The surface our binder covers on YecD, a bacterial isochorismatase family protein, is a stretch of β-strand flanked by loops and helices. It offers nonpolar side chains, a few charges and exposed backbone groups.

Target: MHDVNIRPHIVDRVMARRGHVHWFDRIDPARTALIVIDMQSLFCEAGAPGEVPGSRAIVPGINQLTRCLRPMGVPIVWVLHANARIGDRSDWEMFFNHIVAKDVKARTIESLTPGRQTVWPELETAPGDLTIFKTRYSALIPGSSSLERTMRSLGIDTLLIAGTKTNVCCESTARDGMMLDFNVVMVSDCCAALSDEEHQSSLETIIQQFGDVLTGAEVLEHMR

Starting minibinder, 63 residues: LSRSDFAGFSARYKAVRYDAARENRDFLQAQYAASSDGGDNALLQRRIERAREIMAILAELMS

The predicted pose of the binder on its target:
């Protein structure tokens, strides 16, 4: 679990701008969903090509949060990253050609095929939970997933974001969510990055310009 | 999986859950059809069947 301490000059800036740090006094369970991003073997398993070691440390907090949220009627949405193989290419060649090392491209495509993508086994899922595939970092850009349509259909206007990586898929989804008029909360102790510094920097960007940053316990306190 | 796993949800939520399962089935089926590799086929088929099972239960509850 990352050590998070929003830097004092950022707190001061936010206070000078709007008079309070947190965006939301209350979170309405009837209009809120938990979005758990990329908690799958590629990121969670030790030794995996995309391993985020901190991802295993947030599992207990996510399980505690889902146990509390389901009885309140809050939808749990497991977002899984998957990419398709299309002949000798993929559905995201920009990523596989430039981000992934050449000598592991084929293995990485194989590891990201839809059939291999399930929620990390130590996370507690329920049959009523939603599972949504995404094909890009953000779950909310056009063509990446059905997340936006699904949330609108349920009358959801508030997204609680957990999972990995804080500063990539979680952050890109949070930023797009705000720009699509969702209320957005990064659940700080339920997100993981590759370093404390990357994690903290992402949360600092979010609290300033895109939404709120709360722990899982603080989220539950804001839901009465 | 049983009817009791879904019966307590609102009609709106059941419909959304059904549509999500259908979209997952469709994505998995497209990958199965495009696969020339037998390595993933059992996993894909299992996931496709799970999505179908969820859809069948929800269709009954919504009828």
């Amino acid at each position: 679990m990352h050590d998070v301490n929003i830097r004092p000059h950022i707190v001061d800036r936010v206070m000078a701008r709007r008079g309070h740090v947190h965006w939301f006094d209350r979170i309405d369970p009837a209009r809120t969903a938990l979005i758990v991003i990329d908690m799958q073997s590629l990121f969670c398993e030790a030794g995996a090509p995309g391993e985020v070691p901190g991802s295993r440390a947030i599992v207990p907090g996510i399980n505690q949060l889902t146990r509390c949220l389901r009885p309140m009627g809050v939808p749990i949405v497991w977002v899984l990253h998957a990419n398709a193989r299309i002949g000798d290419r993929s559905d995201w060649e920009m990523f596989f050609n430039h981000i992934v090392a050449k000598d592991v491209k084929a293995r990485t495509i194989e590891s990201l095929t839809p059939g291999r993508q399930t929620v990390w086994p130590e996370l507690e899922t329920a049959p009523g939970d939603l599972t949504i595939f995404k094909t890009r970092y953000s779950a909310l850009i056009p063509g990446s997933s059905s997340l936006e349509r699904t949330m609108r259909s349920l009358g959801i206007d508030t997204l609680l974001i957990a999972g990995t990586k804080t500063n990539v898929c979680c952050e890109s989804t949070a930023r797009d969510g705000m720009m699509l008029d969702f209320n957005v909360v990064m659940v700080s102790d339920c997100c993981a990055a590759l370093s404390d510094e990357e994690h903290q920097s992402s949360l600092e960007t979010i609290i300033q310009q895109f939404g709120d940053v709360l722990t899982g316990a603080e989220v539950l306190e804001h839901m009465r | 999986l049983s009817r009791s796993d879904f019966a307590g949800f609102s009609a709106r939520y059941k419909a959304v859950r059904y549509d999500a399962a259908r979209e997952n089935r469709d994505f998995l089926q497209a990958q199965y059809a495009a696969s020339s590799d037998g390595g993933d086929n059992a996993l894909l088929q299992r996931r496709i069947e799970r999505a179908r099972e969820i859809m069948a239960i929800l269709a009954e509850l919504m009828s």

All structures and changes in binding here are computed, not measured. Each design edits the parent, meaning the best binder so far, and only a design that beats the parent passes its edits on.

Introduce Phe27→Arg and what you get is no real shift in predicted binding. In the binder's first helix, Phe27 rests against target Pro114 and Phe133. Arginine keeps only Phe133, and binder Glu23 and Asn24 lose hydrogen bonds. The contacts do not explain why this costs so little. The parent stays.

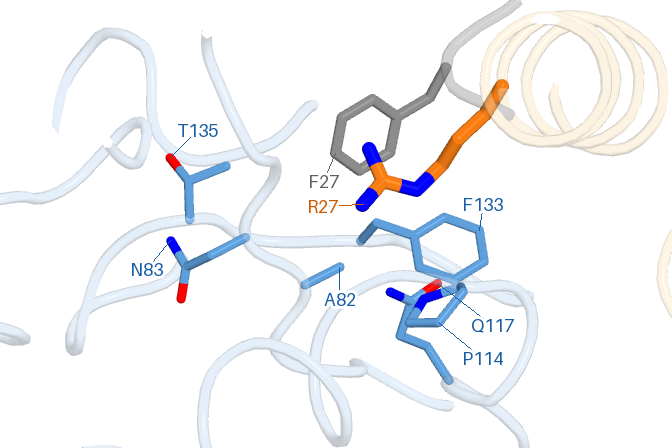
Phe27→Arg near target Pro114 and Phe133, with the old side chain gray, the new one orange and target residues blue. In every panel, a dashed line is a polar contact in that particular model; the discussion ignores those that don't recur across predictions.

Tyr13→Ile seems to diminish predicted affinity sharply. This first-helix tyrosine lies against target Pro75, Leu130 and Leu154 and hydrogen-bonds to the Gly128 backbone. Isoleucine touches only Leu154. Being nonpolar is apparently not enough: the ring's reach and its hydroxyl probably matter.

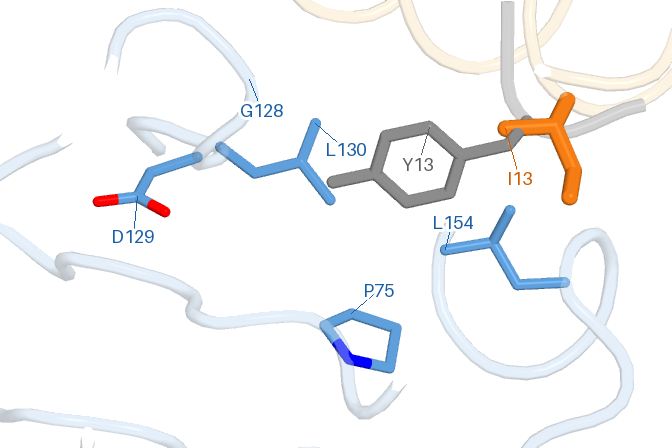
Tyr13→Ile among target Pro75, Gly128, Leu130 and Leu154.

If you make Asp37→Arg + Arg47→Tyr, predicted binding goes far down. Binder Asp37, in a loop, sits near the like-charged target Glu110, while Arg47, in the second helix, touches target Thr118. Relieving a repulsion sounds helpful, but the variant cannot be placed reliably on the target, and neither edit can be singled out.

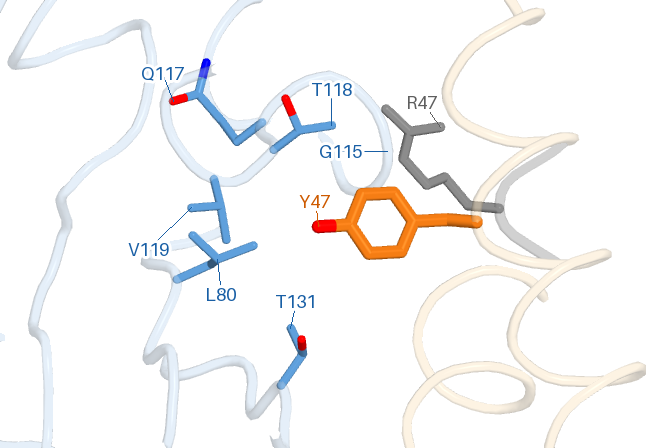
Arg47→Tyr near target Gly115, Gln117 and Thr118.

Judged against the parent, Val16→Leu confers much weaker predicted binding. Val16, in the first helix, fits against target Leu130 and Leu154. Leucine yields no dependable model of the complex, so we can only infer that the space is too tight for a longer side chain.

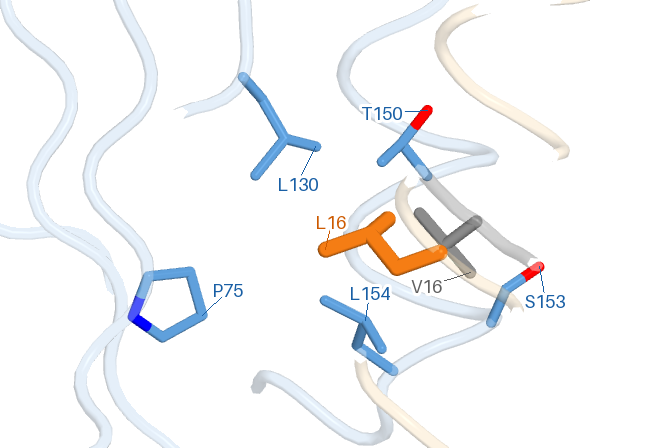
Val16→Leu beside target Leu130 and Leu154.

The way I see it, Arg12→Glu + Asp40→Gln is a large predicted loss for binding. First-helix Arg12 touches target Leu154 and hydrogen-bonds to the Ser153 backbone. Second-helix Asp40 bonds to target Thr113 and forms a salt bridge with target Arg116, which neutral glutamine cannot do. The new contacts are uncertain, and either charge change could be responsible.

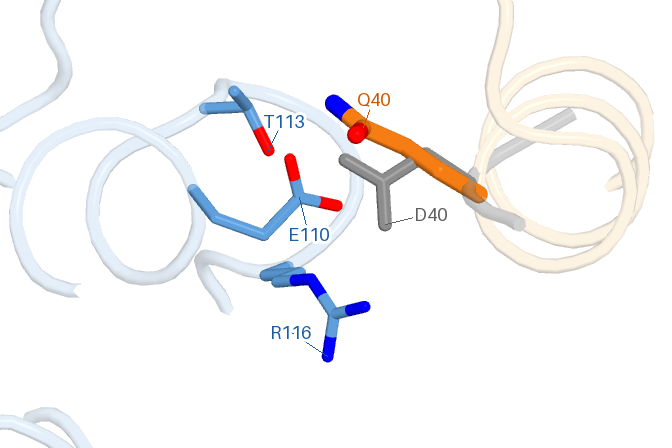
Asp40→Gln, laid onto the parent's pose, near target Glu110, Thr113 and Arg116.

Leu28→Phe outperforms the parent in predicted binding. This first-helix position trades target Pro114 for target Phe133, while binder Val16, Arg17 and Gln31 shed some packing. A favorable meeting of aromatic rings plausibly outweighs those losses. Phe28 is carried forward.

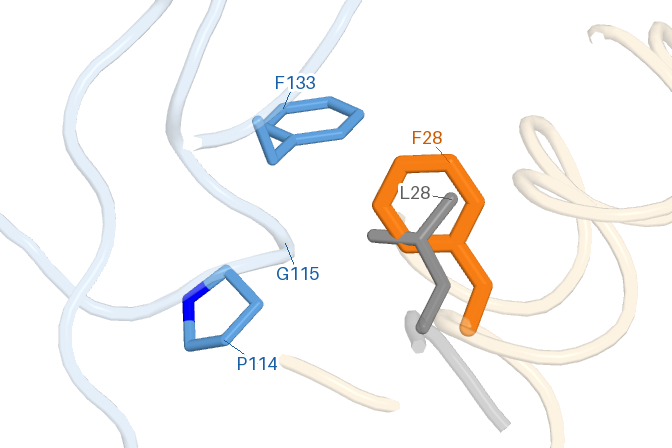
Leu28→Phe near target Pro114 and Phe133.

Introduce Leu43→Ile + Leu44→Glu and you get a steep decline in predicted binding. In the second helix, Leu43 only grazes target Gly115 and Arg116, while Leu44 rests on Gly115. No trustworthy complex emerges. Putting a charge where leucine packed may be costly, though this pair cannot establish that.

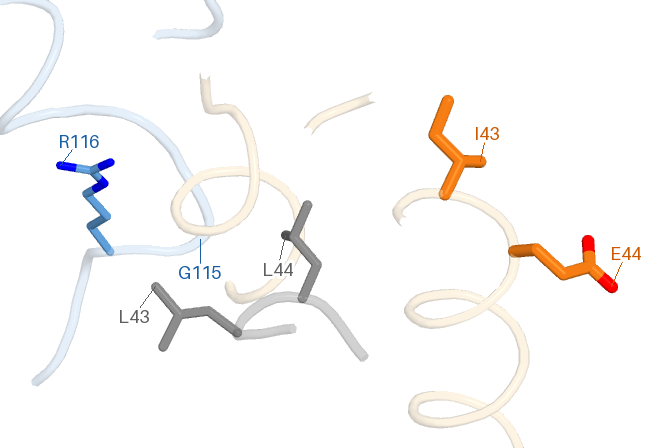
Leu43→Ile + Leu44→Glu, laid onto the parent's pose, beside target Gly115 and Arg116.

Asp5→Leu + Arg47→Asn seems to diminish modelled affinity. In the binder's opening loop, leucine touches target Pro127 just as aspartate does. Arg47 in this parent hydrogen-bonds to the backbone of target Gly115 and Gln117, whereas the shorter asparagine reaches only Gly115. That lost bond is a plausible cause, but it is not isolated.

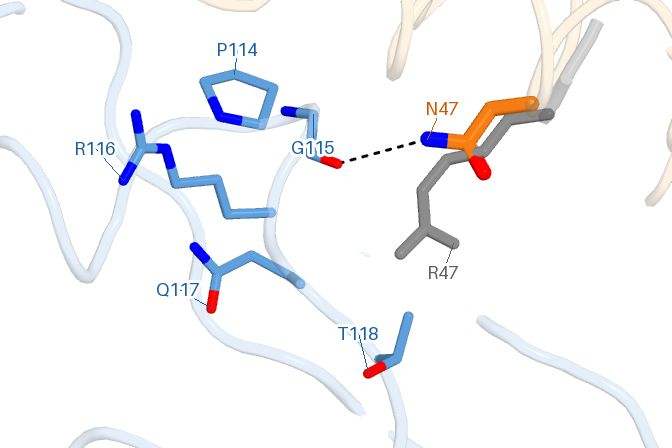
Arg47→Asn near target Gly115 and Gln117.

If you make Glu23→Ser + Arg47→Leu, expected binding drops a long way. First-helix Glu23 hydrogen-bonds to target Ser146 and pairs with the charge of target Arg149. The variant's placement is unresolved, but serine cannot supply that salt bridge, nor can leucine's side chain replace the bonds from Arg47 to the target backbone.

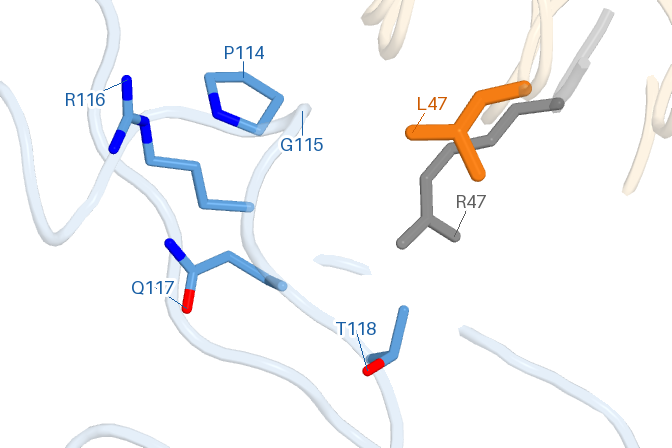
Arg47→Leu near target Gly115 and Gln117.

Judged against the parent, Arg17→Asp + Phe28→His confers greatly diminished predicted binding. First-helix Arg17 bonds to the backbone of target Pro127 and Asp129, and Phe28 meets target Phe133. There is no reliable new structure to inspect. Aspartate cannot donate hydrogen bonds as arginine does, and histidine is more polar than phenylalanine, so both may contribute.

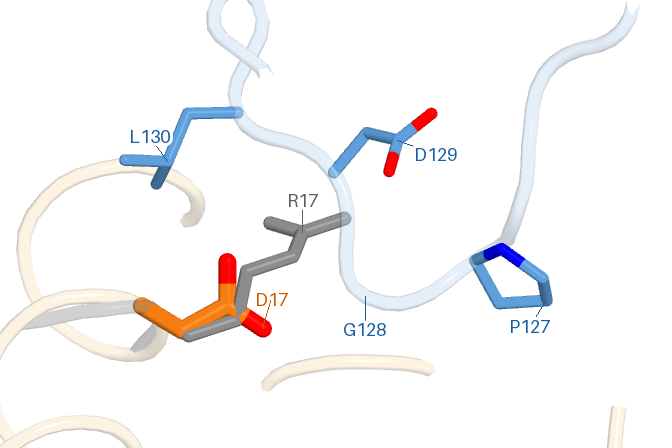
Arg17→Asp, laid onto the parent's pose, beside target Pro127 and Asp129.

I read Phe6→Tyr + Arg12→Gln as a heavy loss for predicted binding. Phe6, in the opening loop, leans on target Pro127, but tyrosine finds no stable partner. Gln12 keeps the bond to target Ser153 while leaving Leu154. Binder Tyr13, Glu23 and Phe27 also lose contacts, suggesting a disturbance that spreads along the helix.

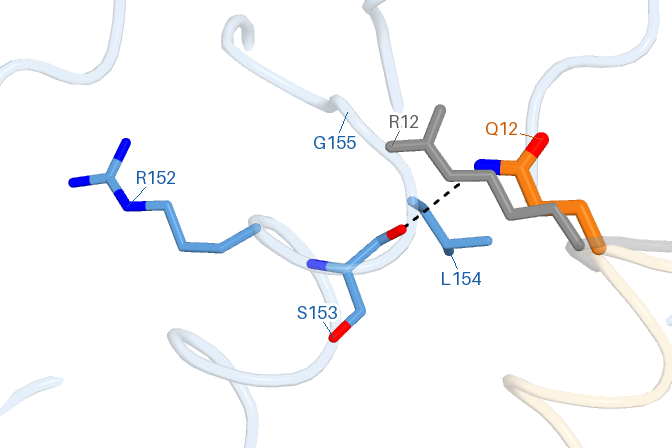
Arg12→Gln beside target Ser153 and Leu154.

Asn24→Leu + Phe27→Thr underperforms the parent by a wide margin in computed binding. First-helix Asn24 hydrogen-bonds to the strand backbone at target Thr131 and, like Phe27, touches target Phe133. The edits remove a bonding amide and an aromatic ring together, and without a credible complex their effects remain guesswork.

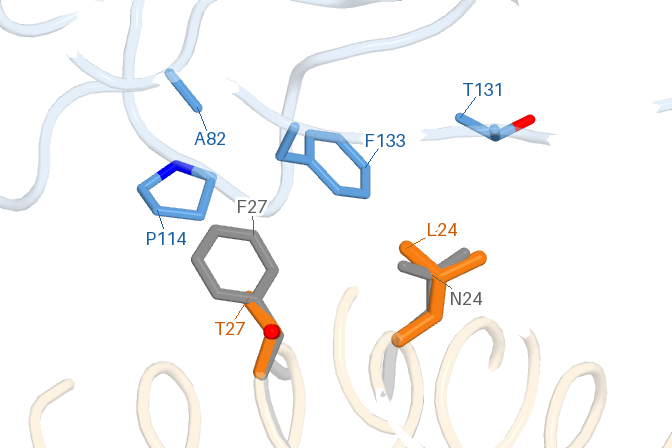
Asn24→Leu + Phe27→Thr, laid onto the parent's pose, near target Pro114, Thr131 and Phe133.

Introduce Arg12→Thr + Phe27→Arg and what you get is an improvement in predicted binding. Thr12 merely brushes target Ser153 and Leu154, giving up the backbone bond. Arg27 leaves target Pro114, keeps Phe133 and gains a hydrogen bond to the Ala82 backbone. Binder Gln31 now bonds to target Gln117, and binder Asp40 and Leu43 settle against Pro114. Phe27→Arg alone is neutral in the starting design, so the gain may depend on Thr12 or on the neighboring Phe28. Both edits are carried forward.

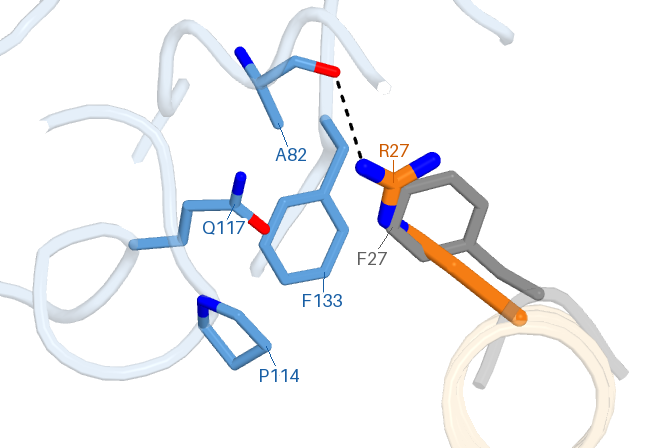
Phe27→Arg near target Ala82, Pro114 and Phe133.

Arg27→Val + Leu43→Arg seems to leave predicted affinity intact. Valine loses the bond to target Ala82 but contacts both Pro114 and Phe133. Position 43 moves from target Pro114 to lie against the like-charged target Arg116. Gains and losses may cancel, and the parent stays.

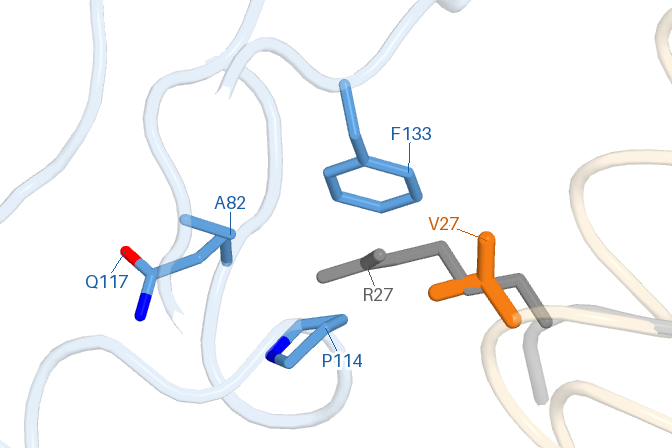
Arg27→Val near target Ala82, Pro114 and Phe133.

If you make Leu44→Glu alone, predicted binding goes down. Glutamate touches target Pro114, as leucine does in this parent, but binder Asp40 and Leu43 lose that proline, and binder Arg27 loses its bond to target Ala82. A charge here appears to unsettle the surrounding packing.

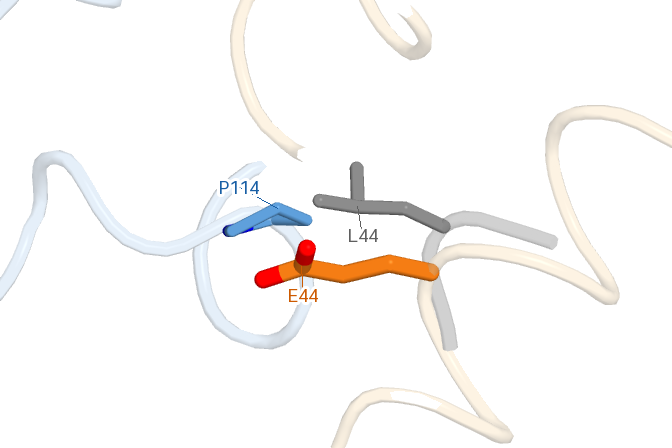
Leu44→Glu beside target Pro114.

Judged against the parent, Arg27→Glu confers far weaker predicted binding, with no convincing arrangement on the target. Losing the bond to target Ala82 is unlikely to be the whole story, since phenylalanine and valine manage without it. More probably, a negative charge sits poorly beside that backbone and the ring of target Phe133.

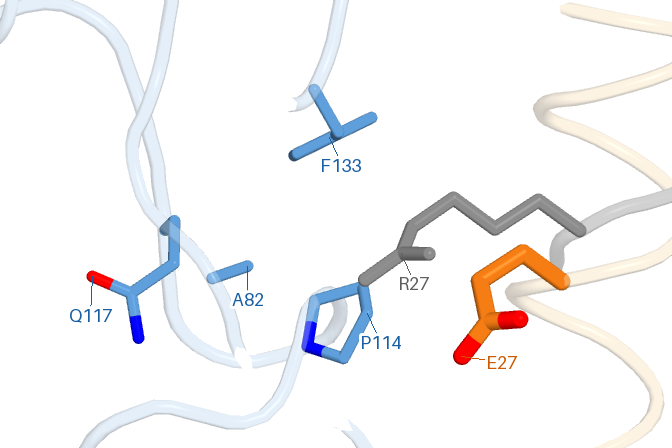
Arg27→Glu near target Ala82 and Phe133.

As I see it, Arg27→Phe + Leu44→Val is a loss for predicted binding. Phenylalanine keeps target Phe133 and exchanges the Ala82 bond for contact with Pro114. The shorter Val44 leaves target Pro114 and only skims Gly115. Either change could account for the decline.

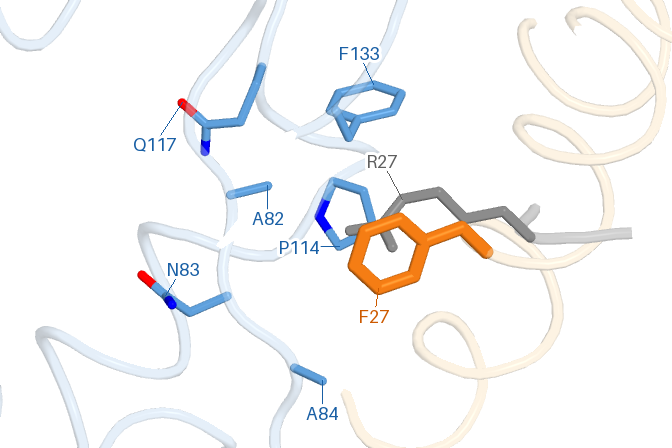
Arg27→Phe near target Ala82, Pro114 and Phe133.

Ala20→Asn + Asn41→Arg outperforms the parent in predicted binding. First-helix Ala20 hardly reaches target Leu130, whereas asparagine lies against it and hydrogen-bonds to the Thr131 backbone. Binder Val16 and Arg17 regain Leu130 as binder Tyr13 loses it. Position 41 has no lasting target contact before or after, making Asn20 the likelier contributor, though it is not tested alone. Both edits are kept.

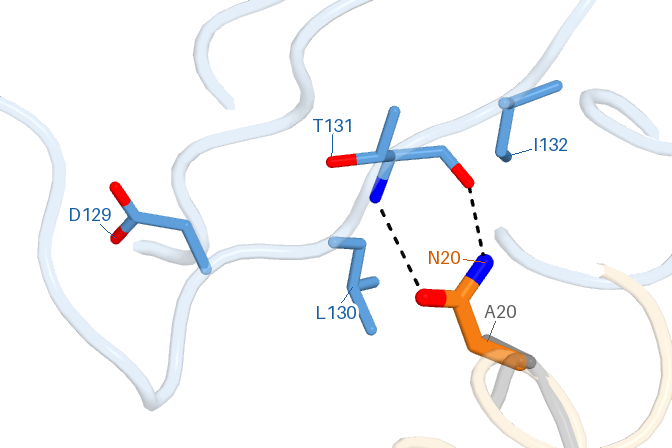
Ala20→Asn beside target Leu130 and Thr131.

The best design overall carries Arg12→Thr + Ala20→Asn + Phe27→Arg + Leu28→Phe + Asn41→Arg. It is predicted to bind far better than the start, with a confidently modelled interface.

Final binder: LSRSDFAGFSATYKAVRYDNARENRDRFQAQYAASSDGGDRALLQRRIERAREIMAILAELMS

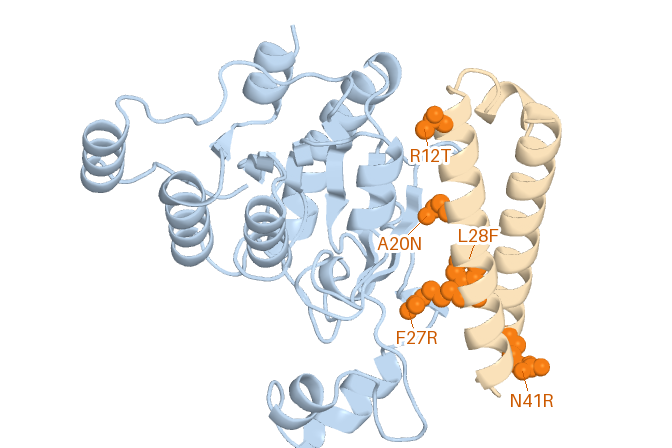
The final complex, with the target pale blue, the binder pale orange and side chains that differ from the start as orange spheres.

What does this target want? The predictions favor a first helix that combines close nonpolar packing with hydrogen bonds to exposed backbone. At one end, that means Tyr13 and a compact Val16 against target Leu154, with Arg17 bonding to the target's Pro127 loop and binder Phe6 alongside. In the middle, binder Asn20 and Asn24 offer amides to target Thr131, and binder Glu23 pairs with target Arg149. Farther along, target Phe133 favors an aromatic ring at binder position 28. Position 27 accommodates arginine, phenylalanine or valine, depending on context. In the second helix, the models prefer leucine at 44 and a long hydrogen-bond donor at 47, both near target Pro114.

The clearest things to avoid, by these predictions, are shrinking Tyr13 to isoleucine, lengthening Val16 to leucine, and placing glutamate at 27 or 44. Replacing binder Phe6, Arg17, Glu23, Asn24 or Arg47 also looks risky, although that evidence comes only from paired edits.